# Mutating a minibinder against a bacterial L,D-TPase domain protein

The target is a bacterial L,D-TPase catalytic domain-containing protein.

Target sequence: MSKLVNAFAWLIVVFSSAIYAEQNPISDMVVVEKSKRLLTVYAGYNPIASFKVALGRSPIGAKECAGDNKTPEGLFRVTEHKANSNYHRALRLSYPERIQSEFALAKGCEPGGDIMIHGLRNGLGWIGKFHSLMDWTRGCIALTNEEIEQIWALVPDGTKVEIRP

Starting binder: NEENELKMFEEAIKYLSDEELQKLAAKAKYGLQNYDEENGGGGDDFDGPELTEEQKEEEKAAAAEYKKRPEKMYEAMVAEAKKRQ

Backbone model:
Amino acid sequence: MSKLVNAFAWLIVVFSSAIYAEQNPISDMVVVEKSKRLLTVYAGYNPIASFKVALGRSPIGAKECAGDNKTPEGLFRVTEHKANSNYHRALRLSYPERIQSEFALAKGCEPGGDIMIHGLRNGLGWIGKFHSLMDWTRGCIALTNEEIEQIWALVPDGTKVEIRP
Amino acid sequence: NEENELKMFEEAIKYLSDEELQKLAAKAKYGLQNYDEENGGGGDDFDGPELTEEQKEEEKAAAAEYKKRPEKMYEAMVAEAKKRQ
Repeated sequence: MSKLVNAFAWLIVVFSSAIYAEQNPISDMVVVEKSKRLLTVYAGYNPIASFKVALGRSPIGAKECAGDNKTPEGLFRVTEHKANSNYHRALRLSYPERIQSEFALAKGCEPGGDIMIHGLRNGLGWIGKFHSLMDWTRGCIALTNEEIEQIWALVPDGTKVEIRP
Repeated sequence: NEENELKMFEEAIKYLSDEELQKLAAKAKYGLQNYDEENGGGGDDFDGPELTEEQKEEEKAAAAEYKKRPEKMYEAMVAEAKKRQ
């Protein structure tokens, strides 16, 4: 009973997001709420799309060092659209910013890089929404292939991305 | 955990129509046949320096390991389809 309700709620969120996204194509901010596993695209104060995400395998706490499997926290920007990715498509984020680089230096480690919002591994897109039943990335933020296609269209390079705990 | 995820998937596919199940199983079969363990697996999507041979082998091993969960999901779909026959 409860598992069916969870699966049904998951499907409803996907459907609503797709309809909403088509009505508001221009965005100016992306917010990722790690505790909620939720990515929301905003146009002004209006949420125009939202998606369930998977995070890094060690999701508690902000990324501090390369290899720690944590998803960063803080304010970033989309720096690149990668159309030909091992994960279908990807939006590169500006991690590390100066603050993350300074923290890593103080800890004696490298801050890492190549933090992206991306789809599923090539050949595995059919998993769809089931991908986010667990956190599985090295620190990137993962969506379904259909969802990364949607934010690909909505979110230009330069868009602010805030990643919250 | 992975076992709980597989059980949730197994329950969810019981509610797919025969047509929906066959379409999803076909997509899974095609995707798994075309899964590139050397280029499309669990590695990072880097613009940086070319990976060392050791790093390439590590990425290949990770890609093969990552494939195991989707293979079990596909097997579950095949089993459900046989059950319906």

All structures and outcomes here are computed predictions, and none has been tested in the lab.

## Lys27→Glu + Gly31→Asp + Gly41→Ala + Pro70→Val

This variant is predicted to bind much worse than the starting design, with no reliable pose. In the parent, Pro70 rests on target Leu124, Trp126 and Ile127, and the Gly41 backbone hydrogen-bonds to target Arg121. Binder Lys27 and Gly31 graze the target's Trp126, so putting two acids beside that ring may be costly, though any of the four mutations could be responsible.

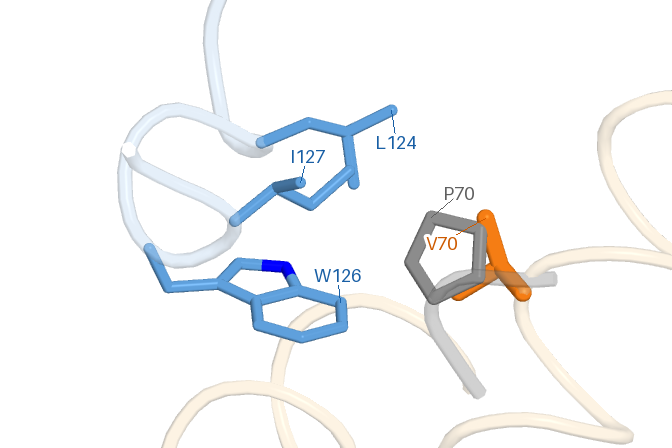
Pro70→Val beside target Leu124, Trp126 and Ile127, with the old side chain gray, the new one orange and target residues blue. Dashes in these pictures mark polar contacts in a single prediction; the description keeps to bonds found in a majority of the models.

## Tyr66→Glu + Met73→Lys

Computed binding drops sharply, and the binder cannot be placed with confidence. The parent's Tyr66 lies against target Arg121, Leu124 and Trp136, while its Met73 covers target Trp126 and Ile127. Both replacements bring charge to largely nonpolar contacts, where shedding water is probably too expensive.

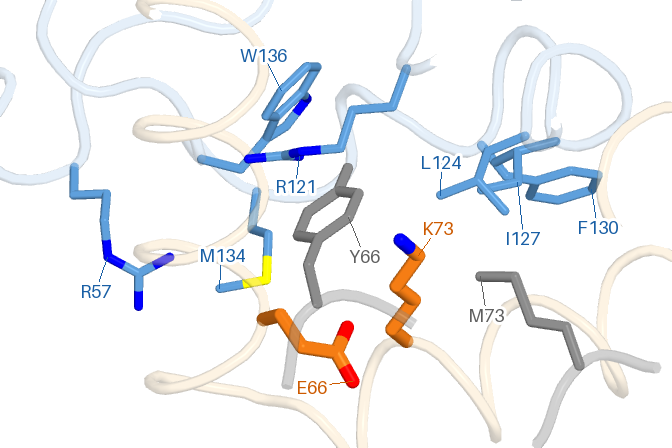
Tyr66→Glu + Met73→Lys laid onto the parent's pose, near target Arg121, Leu124, Ile127 and Trp136.

## Asp47→Glu + Met77→Pro

The pair is predicted to destabilize the complex severely, leaving the pose uncertain. Binder Asp47 forms a salt bridge with target Arg92 but also sits near target Glu80, so a longer acid could upset that balance. Proline at 77 removes a methionine that touches target Trp126 and may also distort helix 3.

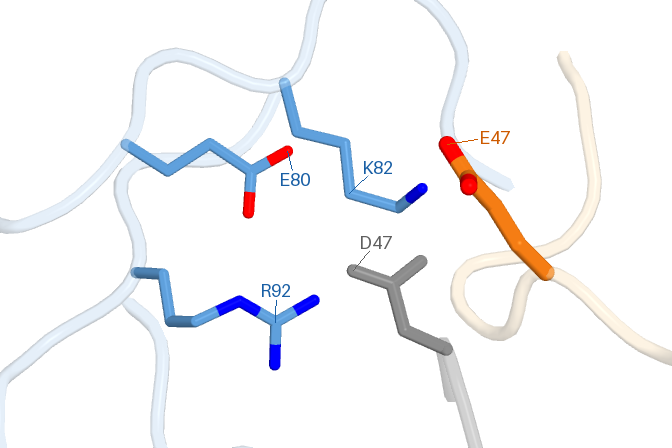
Asp47→Glu near target Glu80, Lys82 and Arg92.

## Phe9→Arg + Asn39→Pro + Asp44→Glu + Arg69→Tyr

The modelled interaction gets far weaker. Binder position 9 gives up its aromatic contact with target Phe130, a plausible cause, and both Arg9 and Tyr69 settle against target Met134. Pro39 and Glu44 lose their predecessors' light contact with target Asn86, and binder Met73 trades target Ile127 for Phe130.

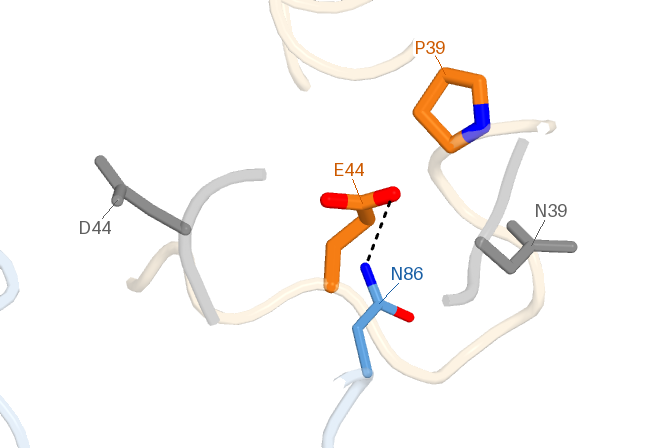
Asp44→Glu and Asn39→Pro near target Asn86, with the parent laid onto the new pose.

## Leu24→Phe + Tyr35→Gln + Glu59→Leu

Predicted binding is again much worse, and no dependable pose emerges. The parent's Tyr35 sits against target Arg121 and Leu124, and glutamine lacks the broad ring that likely suits them. Binder Leu24 only brushes target Trp126 and Glu59 has no consistent partner, but neither mutation can be cleared of blame.

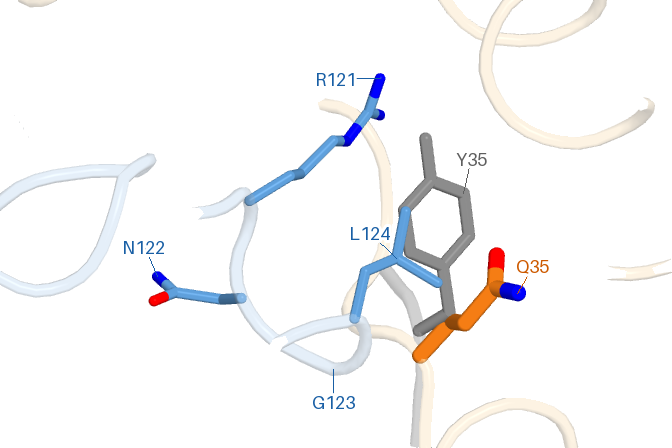
Tyr35→Gln beside target Arg121, Asn122, Gly123 and Leu124.

## Met8→Ala + Leu32→Phe + Gly42→Met

Computed binding is essentially unchanged, so the starting design remains the parent. Binder Phe32 keeps the contact with target Trp126 and adds Leu124, Met42 reaches target Arg138, and the backbone at 47 and 48 gains hydrogen bonds to target Asp114. Ala8 loses most of methionine's contact with target Leu133, so gains and losses may cancel.

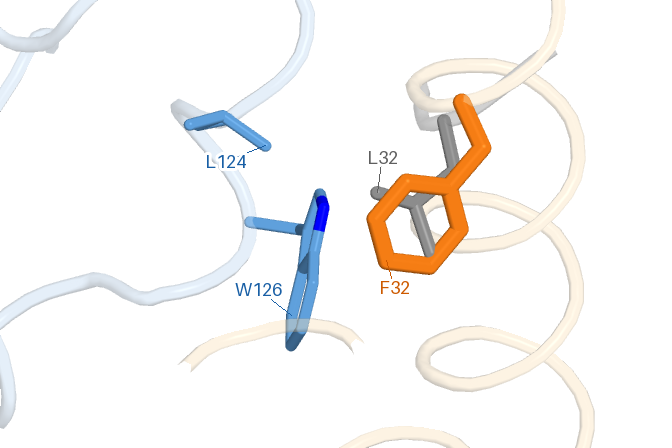
Leu32→Phe next to target Leu124 and Trp126.

## Glu58→Ala + Pro70→Ala

This variant is predicted to bind better and becomes the parent. Binder position 58 has no lasting target contact either way. Ala70 keeps only target Trp126 of proline's three partners, while binder Tyr66 gains target Ile127 and Glu59 gains target Arg138. Alanine favors helices, so a more regular helix 3 is one possible explanation.

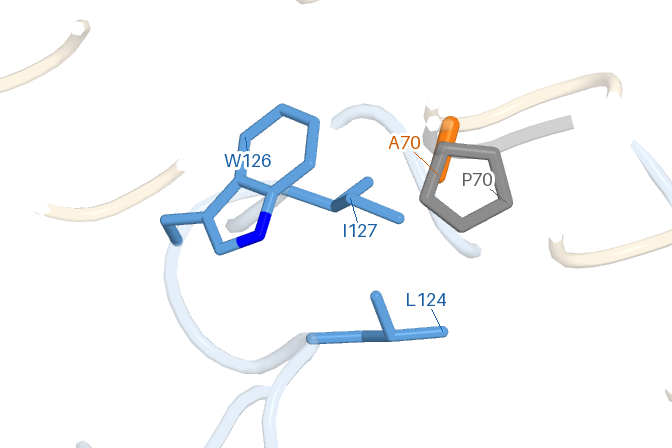
Pro70→Ala beside target Leu124, Trp126 and Ile127.

## Asp44→Lys + Ala62→Phe + Arg69→Gly

The modelled interaction gets stronger, and all three mutations are carried forward. Where alanine only skims target Arg57, binder Phe62 lies against both Arg57 and Trp136, partners that suit an aromatic ring. That may outweigh the losses: the Asp44 salt bridge to target Arg138, the Arg69 hydrogen bonds to the backbone of target Phe130 and His131, and the Tyr66 contact with target Ile127.

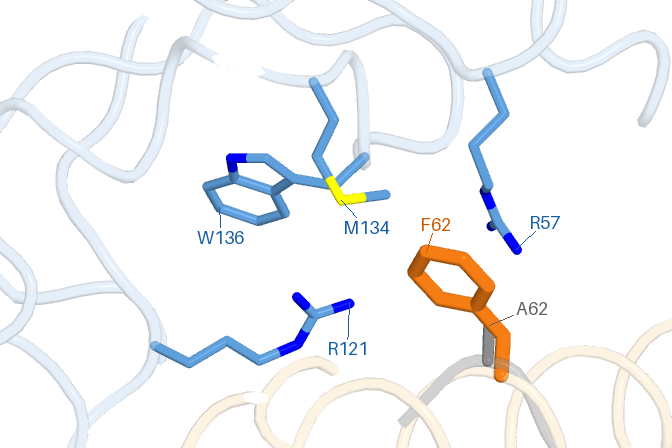
Ala62→Phe among target Arg57, Arg121, Met134 and Trp136.

## Phe9→Ile + Leu24→Tyr + Tyr35→Met + Ala70→Met

Computed binding falls steeply and the pose shifts. Binder Ile9 loses target Phe130, and Met35 keeps target Leu124 but not Arg121. The bulkier Tyr24 and Met70 both leave target Trp126, for Phe130 and Ile127 respectively. Binder Glu5 also comes away from target Leu133 and Met134, suggesting that the helices no longer fit this surface as well.

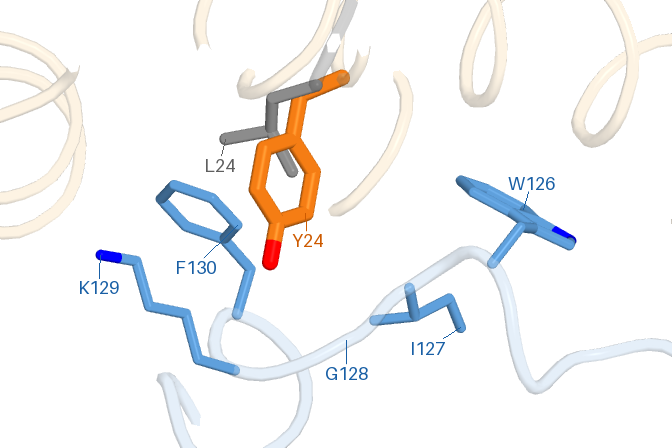
Leu24→Tyr near target Trp126, Ile127 and Phe130, with the parent laid onto the new pose.

## Leu16→Tyr + Met77→Leu

Predicted binding stays about level, and the parent is kept. Binder Tyr16 picks up a faint contact with target Phe130, while Leu77 retains just a trace of methionine's contact with target Trp126. Both positions appear to tolerate these swaps.

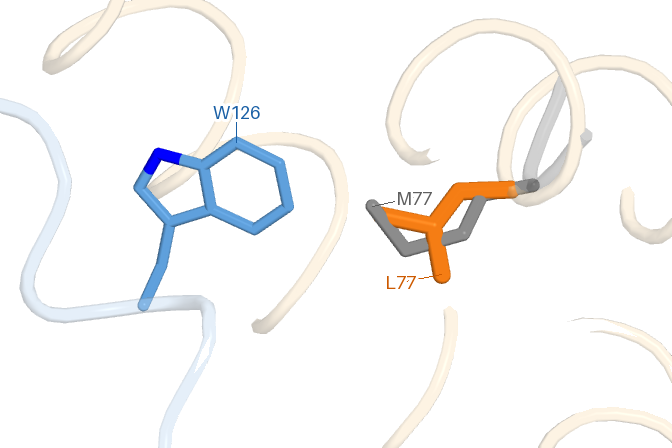
Met77→Leu beside target Trp126.

## Leu24→Phe + Leu32→Glu + Gln55→Ser + Phe62→Glu

These mutations are predicted to destabilize the complex greatly, and the pose becomes unreliable. In the parent, Leu24 and Leu32 contact target Trp126, Phe62 contacts target Arg57 and Trp136, and Gln55 hardly reaches the target. Glu62 could in principle pair with the arginine, but swapping hydrophobic groups for acids beside both tryptophans probably costs more.

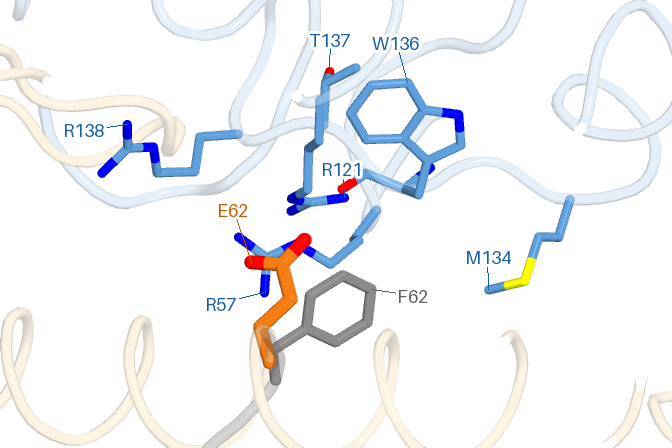
Phe62→Glu laid onto the parent's pose, near target Arg57, Arg121, Trp136 and Arg138.

## Tyr35→Glu + Asp45→Glu

The variant is predicted to bind worse, in a shifted pose. Binder Glu35 forms a salt bridge with target Arg121 but gives up tyrosine's packing there and on Leu124. Glu45 keeps the hydrogen bonds to target Ser85 and the Asn86 backbone, without aspartate's snug fit. The binder also loses its backbone bonds to target Asp114 and the Glu59 salt bridge to target Arg57, so one new ion pair apparently cannot compensate.

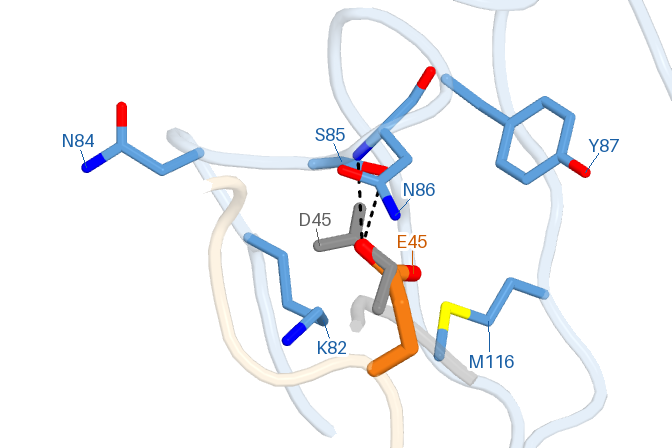
Asp45→Glu near target Asn84, Ser85, Asn86 and Met116.

## Leu16→Tyr + Glu38→Met + Phe62→Ala + Gly69→Arg

Computed binding goes up, making this the new parent. Binder Met38 lies against target Asn122 and Gly123, where glutamate has no stable contact, and in the shifted pose Asn39 hydrogen-bonds to target Arg121 and the Asn122 backbone. The restored Arg69 bonds to the target's His131 backbone and rests on Trp136, perhaps making up for Phe62. Tyr16 and Ala62 make only marginal contacts.

Binder Leu32 leaves target Trp126, and Asp47 loses its salt bridge to target Arg92. The new contacts at 38, 39 and 69 likely outweigh this, though no single mutation can be credited.

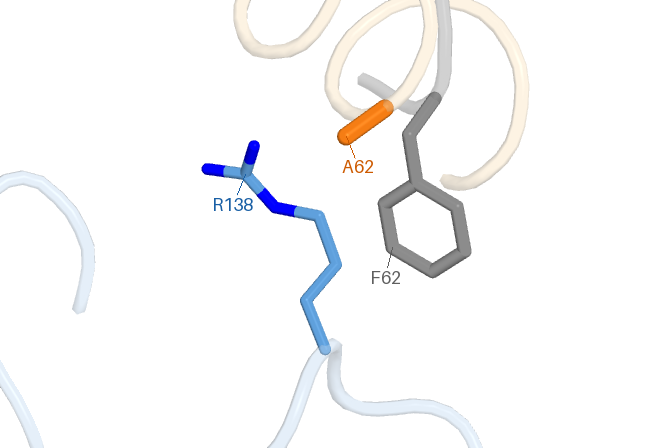
Phe62→Ala near target Arg138, with the parent laid onto the new pose.

## Met38→Tyr + Asn39→His + Ala70→Val

The modelled interaction weakens as the pose moves. Binder Tyr38 leaves target Asn122 and Gly123, and His39 keeps the Asn122 backbone bond but loses the hydrogen bond to target Arg121. Val70 touches target Leu124 and Trp126 just as alanine does in this parent, which points tentatively to the helix 2 mutations. Binder Tyr35 also loses target Arg121.

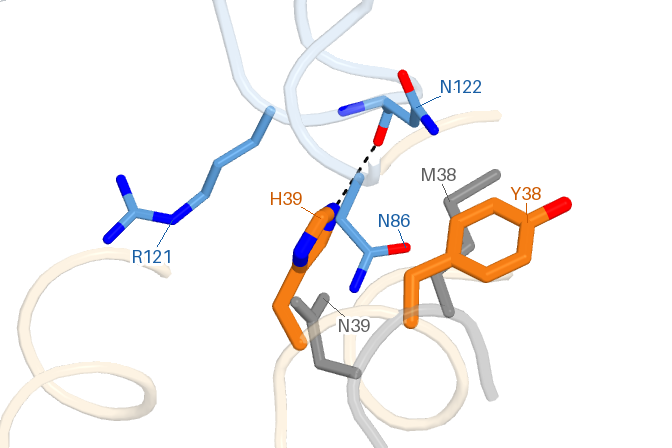
Asn39→His and Met38→Tyr near target Asn86, Arg121 and Asn122, with the parent laid onto the new pose.

## Glu59→Leu + Arg69→Tyr

Predicted binding goes down. The parent's Glu59 now forms salt bridges with target Arg121 and Arg138, which leucine cannot do. Binder Tyr69 retains neither the bond to the target's His131 backbone nor the contact with Trp136. Since an earlier variant improves with glycine at 69, the lost salt bridges may matter more, although that was a different parent.

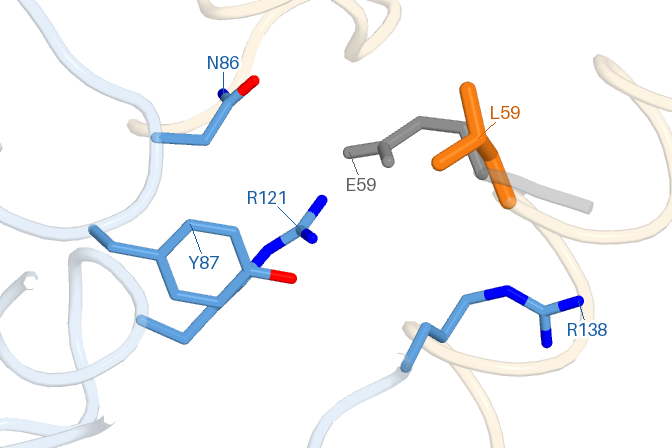
Glu59→Leu near target Tyr87, Arg121 and Arg138.

## Gly31→His + Glu59→Asn + Tyr66→Lys

This combination is predicted to bind far worse, with no trustworthy pose. Binder Asn59 removes the charge that pairs with two target arginines, and Lys66 puts a positive charge where tyrosine nestles among target Tyr87, Arg121 and Trp136. Repulsion is plausible, and His31 may also crowd target Gly123.

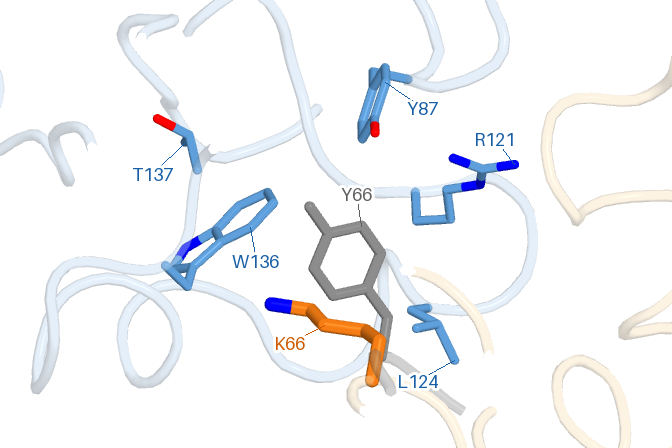
Tyr66→Lys laid onto the parent's pose, near target Tyr87, Arg121 and Trp136.

## Glu5→Asp + Ala28→Ile

Computed binding drops a long way, and the binder's placement is uncertain. The parent's Glu5 lies along target Leu133 and Met134, and aspartate offers less reach and less helix stability. Binder Ala28 already touches target Trp126, so a branched isoleucine may not fit.

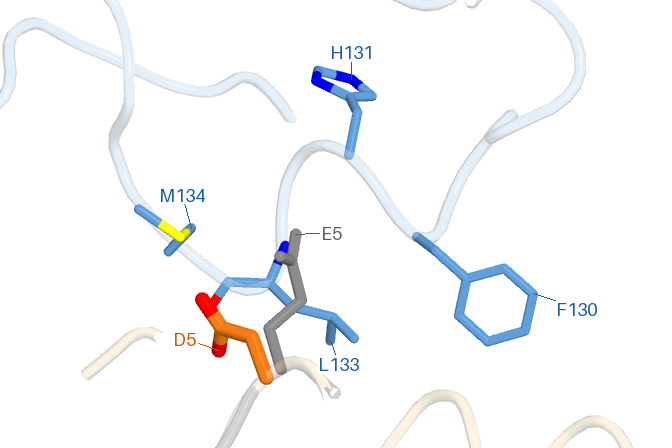
Glu5→Asp laid onto the parent's pose, near target Phe130, Leu133 and Met134.

## The final design

The best design is the Leu16→Tyr + Glu38→Met + Phe62→Ala + Gly69→Arg variant. With positions 62 and 69 back at their original residues, its net change from the start is Leu16→Tyr + Glu38→Met + Asp44→Lys + Glu58→Ala + Pro70→Ala. It is predicted to bind far better than the starting design, with a confidently modelled interface.

Final binder: NEENELKMFEEAIKYYSDEELQKLAAKAKYGLQNYDEMNGGGGKDFDGPELTEEQKEAEKAAAAEYKKRAEKMYEAMVAEAKKRQ

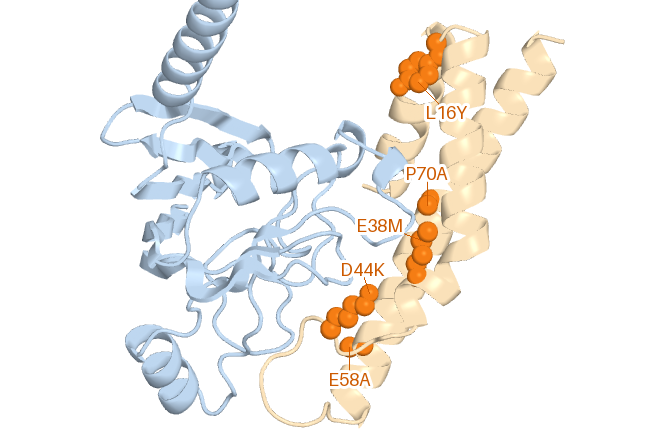
The final complex, with the target pale blue, the binder pale orange and side chains that differ from the start as orange spheres.

## What this target wants from a binder

The predictions favor nonpolar cover for the target's hydrophobic stretch from Leu124 to Trp136. Binder Leu24, Met73 and Met77 surround target Trp126, alongside small alanines at 28 and 70. On helix 1, Phe9 meets target Phe130, while Glu5 and Met8 lie against target Leu133.

Around target Arg121, the favored binder residues are aromatic Tyr35 and Tyr66, a hydrogen-bonding Asn39, and an acidic Glu59 that also pairs with target Arg138. Flexible Met38 covers target Asn122 and Gly123, Arg69 reaches target His131 and Trp136, and the loop carrying Asp45 hydrogen-bonds to target Ser85, Asn86 and Asp114.

The predictions argue against replacing hydrophobic contacts with charges, removing the rings at binder positions 9, 35 and 66, adding bulk at 28 or 70, neutralizing Glu59, or introducing helical prolines. Every variant combines mutations, so these are patterns across variants rather than proven effects of single residues.